# Redesigning a minibinder for a bacterial sensor kinase

The target is a PAS domain-containing sensor histidine kinase from Sphingobacterium.

Target sequence: MKNEAGQVTHFIGVQNDITSRKKAEHELREEKNNVEIKIQQRTKELQEKESFLSSMIETVRENLLVLDGNYIVLSANKHFLTSFHVSSEETVGKLLFDLGNKQWDIPSLKELLTHILPTSNPVIDYEVEHVFPHIGRKVMLLNAYRIEFEGQYKDRILIAIEDITEKKEQDLR

Starting binder sequence: SIAEEIRENFSSLGSQRTQLKFIGGMMFLFYEMAKNSDDDEEEEEYDREFDEAKEVFLEIAGR

Predicted starting complex, target first:
Amino acid sequence: MKNEAGQVTHFIGVQNDITSRKKAEHELREEKNNVEIKIQQRTKELQEKESFLSSMIETVRENLLVLDGNYIVLSANKHFLTSFHVSSEETVGKLLFDLGNKQWDIPSLKELLTHILPTSNPVIDYEVEHVFPHIGRKVMLLNAYRIEFEGQYKDRILIAIEDITEKKEQDLR
Amino acid sequence: SIAEEIRENFSSLGSQRTQLKFIGGMMFLFYEMAKNSDDDEEEEEYDREFDEAKEVFLEIAGR
């Protein structure tokens, strides 16, 4: 039976175990701090880009949608949501043609996206007239761009919609 | 990059307004793709495309 050597061996084993745990705790704390710094930096970068995009609205005044290859809305800009009186929750993740109880199920828009765009990318100044419930008749000028990215299901469709209703009404005067 | 292709082909896109609409739309697209990317390399690529598109936007708007 070990006497002094046994006591020393037990004490040394406890010290090594505590040291290893403290090292692991330090490394975890540093990793947490590094992640927090990266999140803060990324948040600032996104806020700066969002601010520039908001300022761009005054220059181009367009309603913007991003769709996937199956015409599911992946994103809509604030101008679109405001102009058509919808929320992001009502819009993102939905099939374009189902939005607003199918108010976007417009034959000429469907023709544009499903038949014209695949063979004539991009499509510029495509005119659509439609009567929307609650907001009335709109004459819209559409630009559509299909972009293919590497990877499965990475196709994107950008739709830019300009409301030209007032311009058309002035032409009648 | 897409921004460089746009810069090289401005005149084929039509008026300054049409060019701004197109490049502004591309900026929006790259912002959204970077924000929703789960892959750091993709996120960095889309951030780069956004920055290049912003430079083109400012160049066109300043003409």

Every structure and outcome here comes from computational prediction, and none has been measured in an experiment.

## 1. E42L and E43M

Problem: What happens when two glutamates in the binder's third helix become hydrophobic?

Solution: The design is predicted to bind more tightly and becomes the parent sequence. L42 trades a salt bridge with target K154 for packing against target Q152. M43 still lies against target R42, without the salt bridge E43 made. Nonpolar contact may suit this patch better than exposed charge pairs, though neither substitution is tested alone.

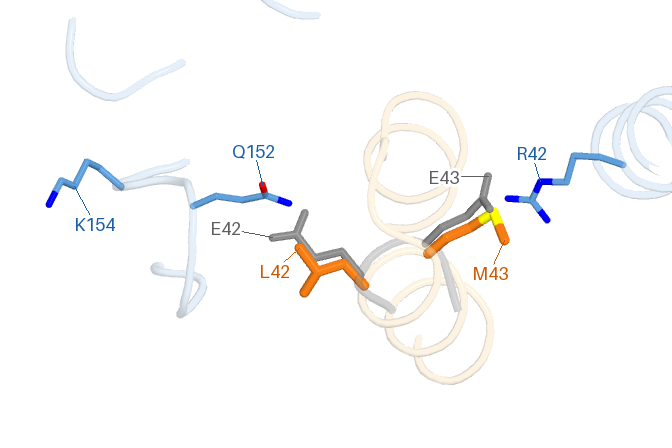
E42L and E43M beside target R42, Q152 and K154, with old side chains in gray, new ones in orange and target residues in blue. These views use one predicted model apiece and draw its polar contacts as dashes; the text goes by what most predictions agree on, which may be fewer bonds.

## 2. F28Q

Problem: How does glutamine compare with phenylalanine in the binder's second helix?

Solution: F28Q is predicted to bind more weakly, so F28 stays. Its ring rests on target L64, V66, S75, A76 and N77, whereas glutamine only grazes target L53, I57 and L64. A polar amide is probably a poor match for this largely hydrophobic site.

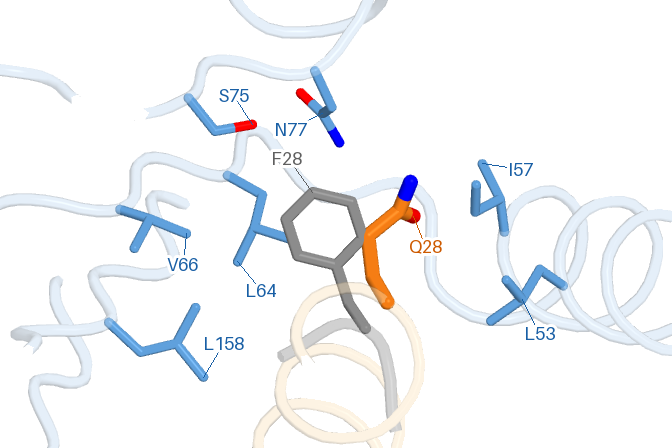
F28Q among target L53, I57, L64, V66, S75 and N77.

## 3. K21L and E32Q

Problem: What does removing two charges from the second helix do?

Solution: Predicted binding is about the same, and neither substitution is kept. L21 gives up salt bridges to target E62 and E162 and sits against target V60, E62 and A160. Q32 loses the hydrogen bond to target S75. The two effects could be small, or they could cancel.

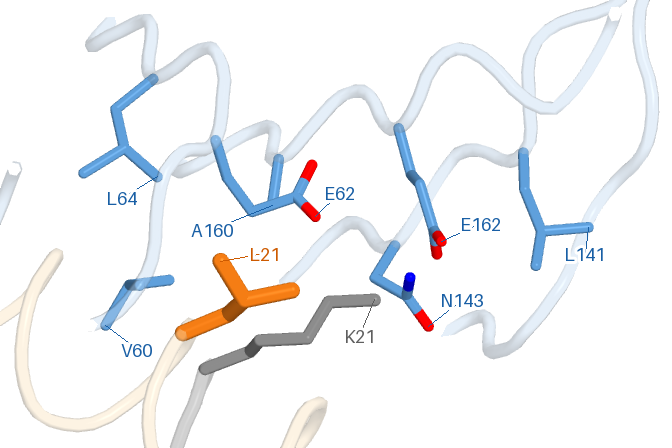
K21L near target V60, E62, A160 and E162.

## 4. M33Y

Problem: How does an aromatic ring fare late in the second helix?

Solution: M33Y is predicted to bind much more weakly and is set aside. Methionine only brushes target F149 and R156, while tyrosine meets target F149 and Y153 and hydrogen-bonds to the backbone of target E150. Elsewhere, binder M27 loses target F52 and L53, and binder F28 loses target A76. The rigid ring may gain its contacts at the expense of the helix's overall fit.

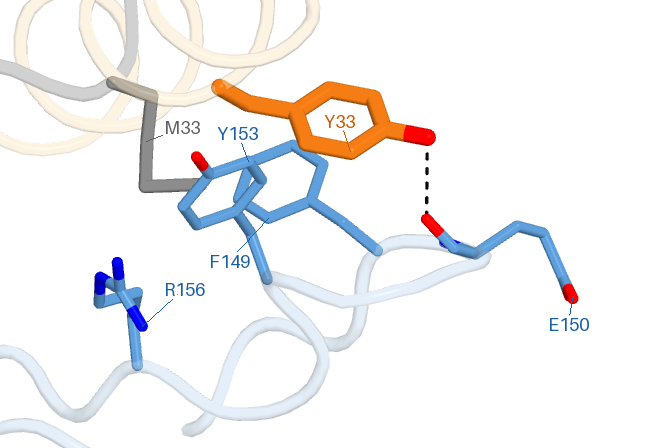
M33Y with target F149, E150, Y153 and R156.

## 5. Y46M and F57V

Problem: What follows from replacing two aromatics in the third helix?

Solution: Much weaker binding is predicted, and the parent sequence stands. M46 loses the tyrosine's light contact with target F149 and Y153. V57 keeps target M56 and adds target F52, but binder M26, E32 and K35 all lose contacts. The rings may help support the binder's shape, though their roles cannot be separated here.

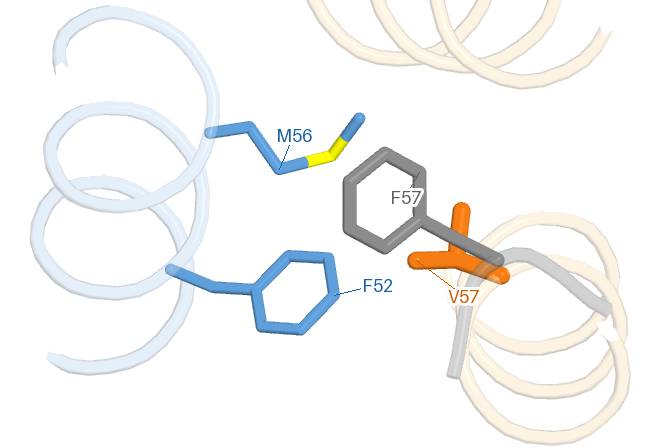
F57V next to target F52 and M56.

## 6. K21I

Problem: How does isoleucine compare with lysine at binder position 21?

Solution: This design is predicted to bind more tightly, and K21I is carried forward. I21 stays against target E62 without the lysine's salt bridges. The binder's first helix also engages, with E5 reaching target F149, and N9 and F10 reaching target Y145, although some second-helix contacts disappear. The salt bridges appear dispensable, and the gain may come from this wider adjustment.

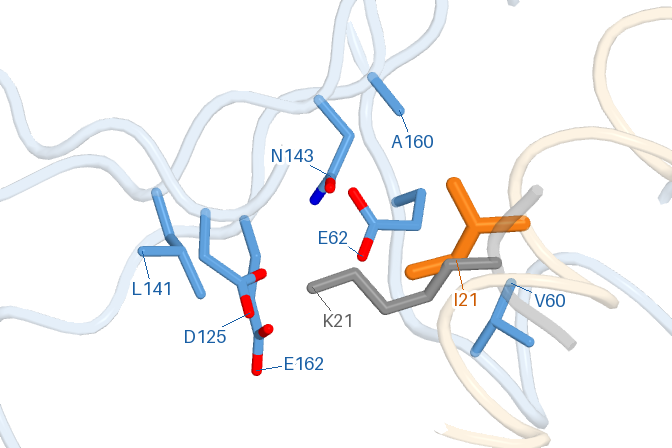
K21I near target V60, E62, N143, A160 and E162.

## 7. T18F, E32T and A34D

Problem: What do a ring, a threonine and an aspartate along the second helix do together?

Solution: The trio is predicted to bind more weakly and is dropped. F18 loses the threonine's contact with target I124, T32 loses the hydrogen bond to target S75, and D34 only skims target L46. The binder also shifts on the target, and no single substitution can be blamed.

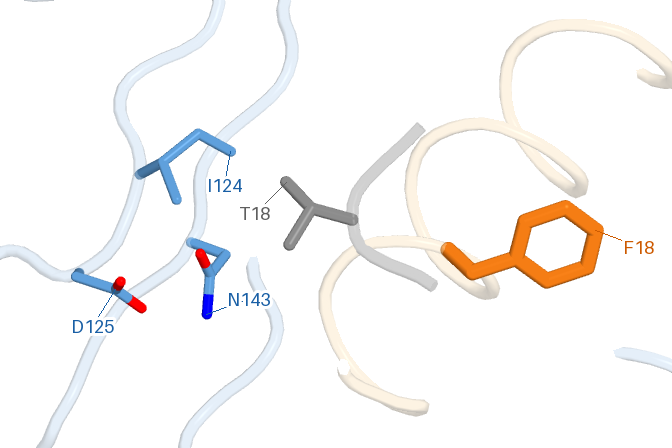
T18F beside target I124, D125 and N143.

## 8. L58T

Problem: How does a smaller, more polar residue fare late in the third helix?

Solution: Predicted binding weakens, so L58 remains. Leucine rests against target F52, which threonine hardly reaches. That aromatic ring probably favors a longer, nonpolar partner.

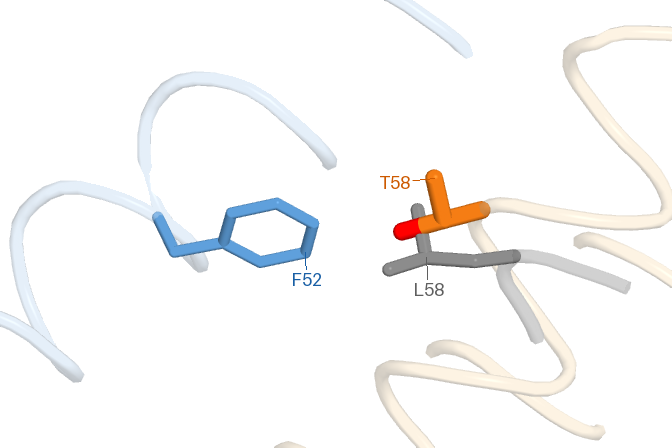
L58T next to target F52.

## 9. Y46L and D47W

Problem: What if neighboring third-helix residues become leucine and tryptophan?

Solution: The pair is predicted to bind more weakly and is not kept. W47 lies against target L46 and K49 but forfeits the aspartate's salt bridges to target R42 and K49. Binder position 46 makes only glancing contact either way. The lost charge pairing is a plausible cause, though Y46L may contribute.

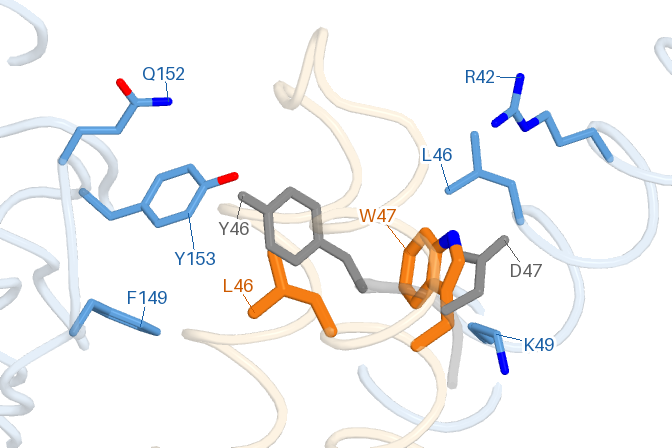
Y46L and D47W with target R42, L46, K49, F149, Q152 and Y153.

## 10. I21E, G24A and F28M

Problem: What comes of placing a glutamate, an alanine and a methionine along one face of the second helix?

Solution: The design is predicted to bind more tightly, and all three join the parent sequence. E21 hydrogen-bonds to target N143 and contacts target A160, despite the nearby like charge of target E62. A24 settles against target M56, and M28 covers the same patch as the phenylalanine. Alanine also generally stabilizes helices relative to glycine, but the credit belongs to the set.

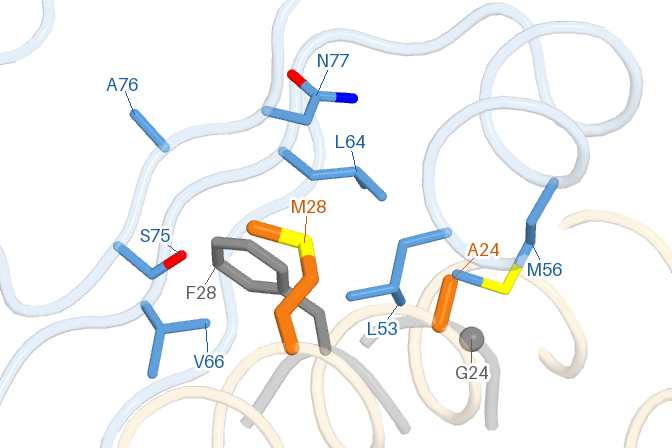
G24A and F28M with target L53, M56, L64, V66, S75, A76 and N77.

## 11. F30A and F50M

Problem: What is the effect of replacing a phenylalanine in both the second and third helices?

Solution: Binding is predicted to be far weaker, leaving the parent sequence unchanged. A30 no longer reaches target Y153, and M50 keeps target K49 but loses target L53. Reduced hydrophobic coverage at either site could be responsible.

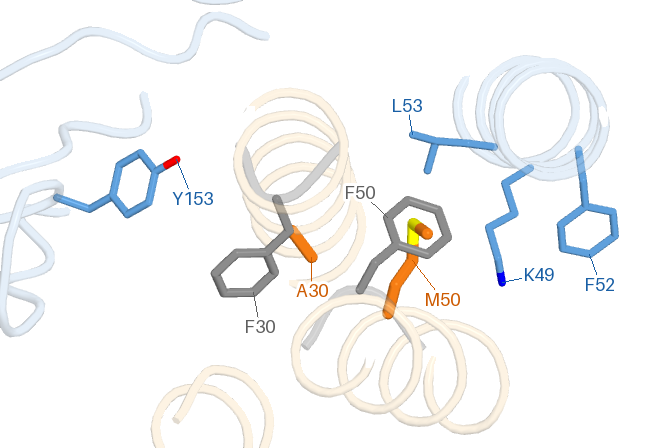
F30A and F50M near target K49, F52, L53 and Y153.

## 12. M26R and F57M

Problem: How do an arginine in the second helix and a methionine in the third fare?

Solution: This design is predicted to bind much more weakly and is discarded. M26 nestles among target I147, F149 and L158, of which arginine retains only I147. M57 keeps target M56 and exchanges target V60 for F52. Placing a charge in a hydrophobic patch is probably costly, although M26R is not tested alone.

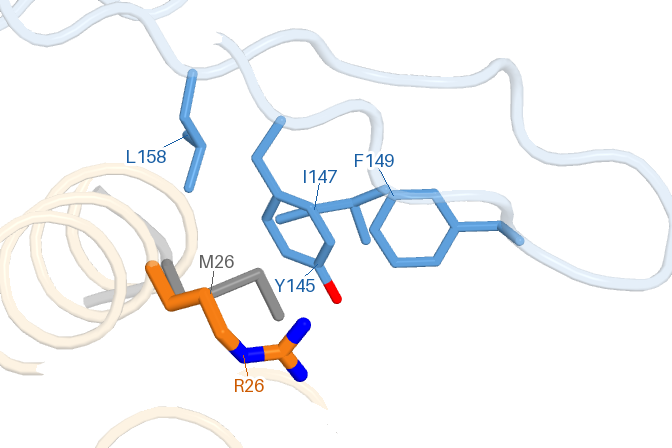
M26R among target Y145, I147, F149 and L158.

## 13. F30L and G62A

Problem: What do a leucine in the second helix and an alanine near the binder's C-terminus change?

Solution: Tighter binding is predicted, and both substitutions are carried forward. L30 preserves the contact with target Y153, which binder M26 now also reaches, so position 30 does not seem to need a ring. Position 62 has no lasting target contact before or after. Alanine might steady the third helix, but the contacts do not clearly explain the gain.

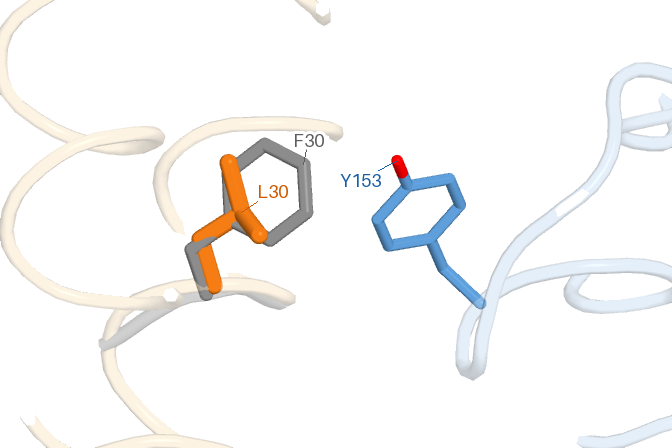
F30L beside target Y153.

## 14. T18K, M27A and Y31F

Problem: What if the second helix gains a lysine, shortens a methionine and loses a hydroxyl?

Solution: The combination is predicted to bind far more weakly, and none of it is kept. K18 forms a salt bridge with target D125, A27 contacts target M56 in place of F52, and F31 keeps the tyrosine's partners. Binder I2, E5 and F10 lose contacts, suggesting that the first helix sits less well.

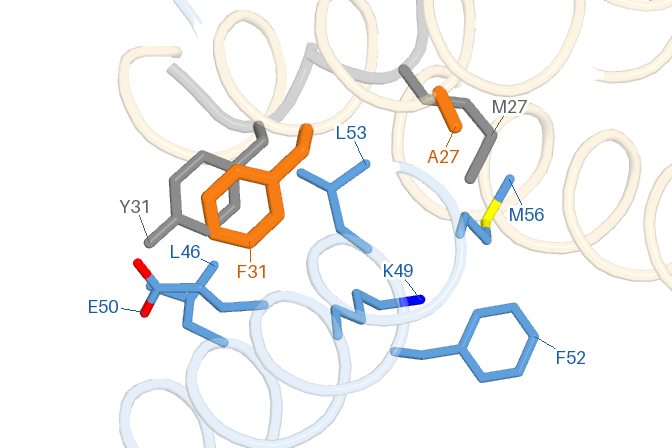
M27A and Y31F with target L46, K49, E50, F52, L53 and M56.

## 15. M28D

Problem: How does aspartate compare with methionine at binder position 28?

Solution: M28D is predicted to bind much more weakly, so methionine stays. Aspartate hydrogen-bonds to target S75 and still meets N77, but abandons target L64, V66 and A76. Together with F28Q, this suggests that the site needs hydrophobic bulk, which a hydrogen bond does not replace.

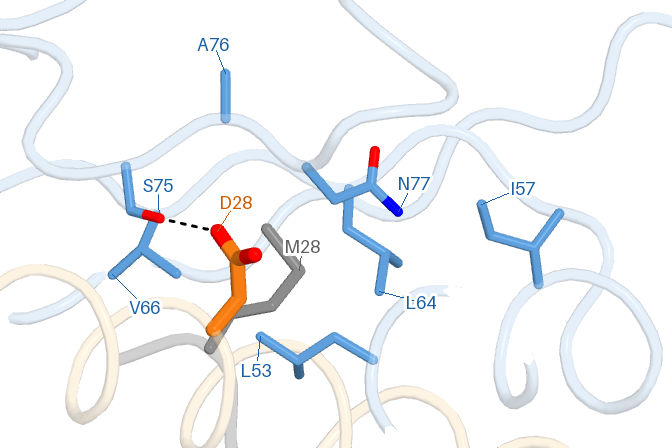
M28D among target L64, V66, S75, A76 and N77.

## 16. Q19A and Y31F

Problem: What results from pairing Y31F with an alanine earlier in the second helix?

Solution: Predicted binding is far weaker, and the parent sequence is retained. Neither residue at position 19 makes sustained contact with the target, and F31 keeps the tyrosine's neighbors. Binder F10 loses target Y145, and binder F22 loses target I124 and N143. Contacts at the substituted positions do not account for the result.

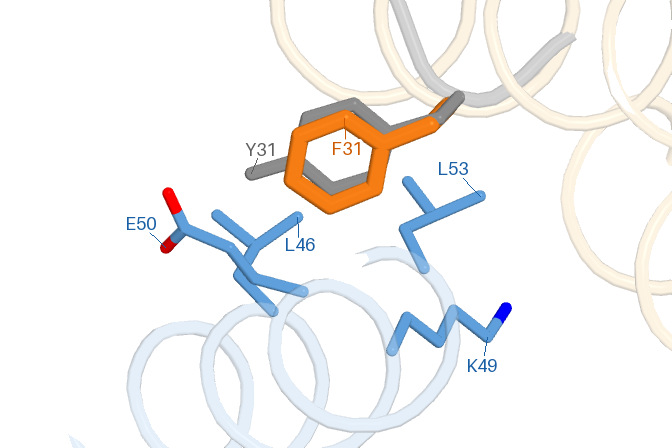
Y31F beside target L46, K49, E50 and L53.

## 17. Y31F

Problem: What does Y31F do by itself?

Solution: Predicted binding is essentially unchanged, and Y31 stays. Both rings lie against target L46, K49, E50 and L53, so the hydroxyl seems to matter little. The losses in designs 14 and 16 therefore probably arise from the accompanying substitutions, alone or in combination with Y31F.

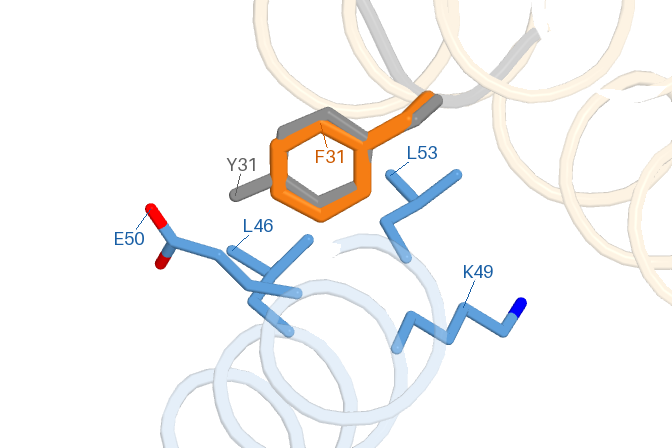
Y31F with target L46, K49, E50 and L53.

## 18. T18K, L29I and Y31F

Problem: How do T18K and Y31F fare alongside an isoleucine in the same helix?

Solution: The design is predicted to bind much more weakly and is not adopted. K18 again pairs with target D125, I29 keeps target V66 and R156 while exchanging Y153 for F149, and F31 holds its contacts. As in design 14, binder I2, E5 and F10 lose contacts. That makes T18K a suspect, although it is never tested alone.

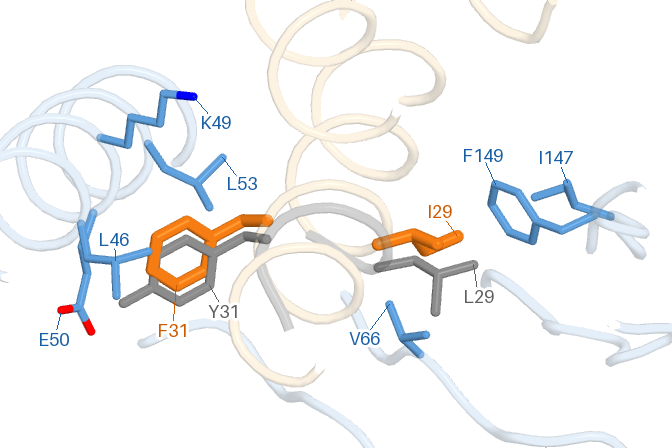
L29I and Y31F with target L46, K49, E50, L53, V66, I147 and F149.

## What this target wants

The best sequence is design 13, which is predicted to bind much more tightly than the start and has a confidently modelled interface. It carries K21E, G24A, F28M, F30L, E42L, E43M and G62A.

Final binder sequence: SIAEEIRENFSSLGSQRTQLEFIAGMMMLLYEMAKNSDDDELMEEYDREFDEAKEVFLEIAAR

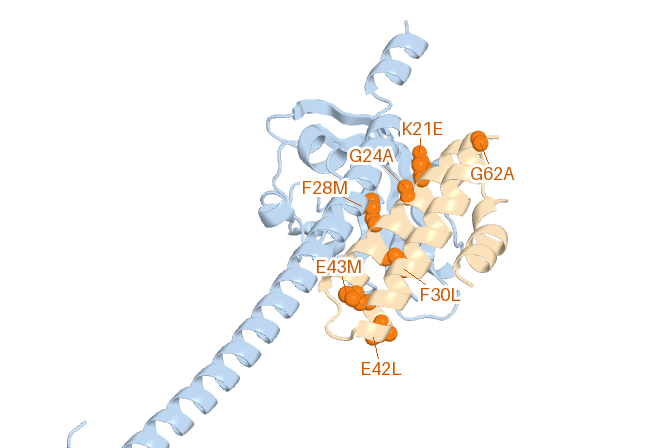
The final complex, with the target in pale blue, the binder in pale orange and side chains that differ from the start as orange spheres.

The predictions favor an interface centered on hydrophobic residues in the binder's second helix. Position 28 needs a sizeable nonpolar side chain, such as methionine or phenylalanine, against target L64, V66 and A76. Binder F22 and M26 cover the target strand bearing Y145 and I147, while binder L29 and L30 meet target Y153. Position 31 accepts tyrosine or phenylalanine. Position 21 needs no positive charge, since isoleucine and glutamate both appear in improved designs.

In the third helix, the favored designs keep L58 against target F52, aromatics at positions 46, 50 and 57, and D47 paired with target R42 and K49. They also carry nonpolar residues at 42 and 43.

The predictions argue against glutamine or aspartate at binder position 28, tyrosine at 33 and threonine at 58. With less certainty, they also disfavor arginine at 26, lysine at 18 and alanine at 19 or 30. Avoid judging a substitution by one new hydrogen bond or salt bridge, because several designs gain one while losing packing elsewhere, and their predicted binding weakens.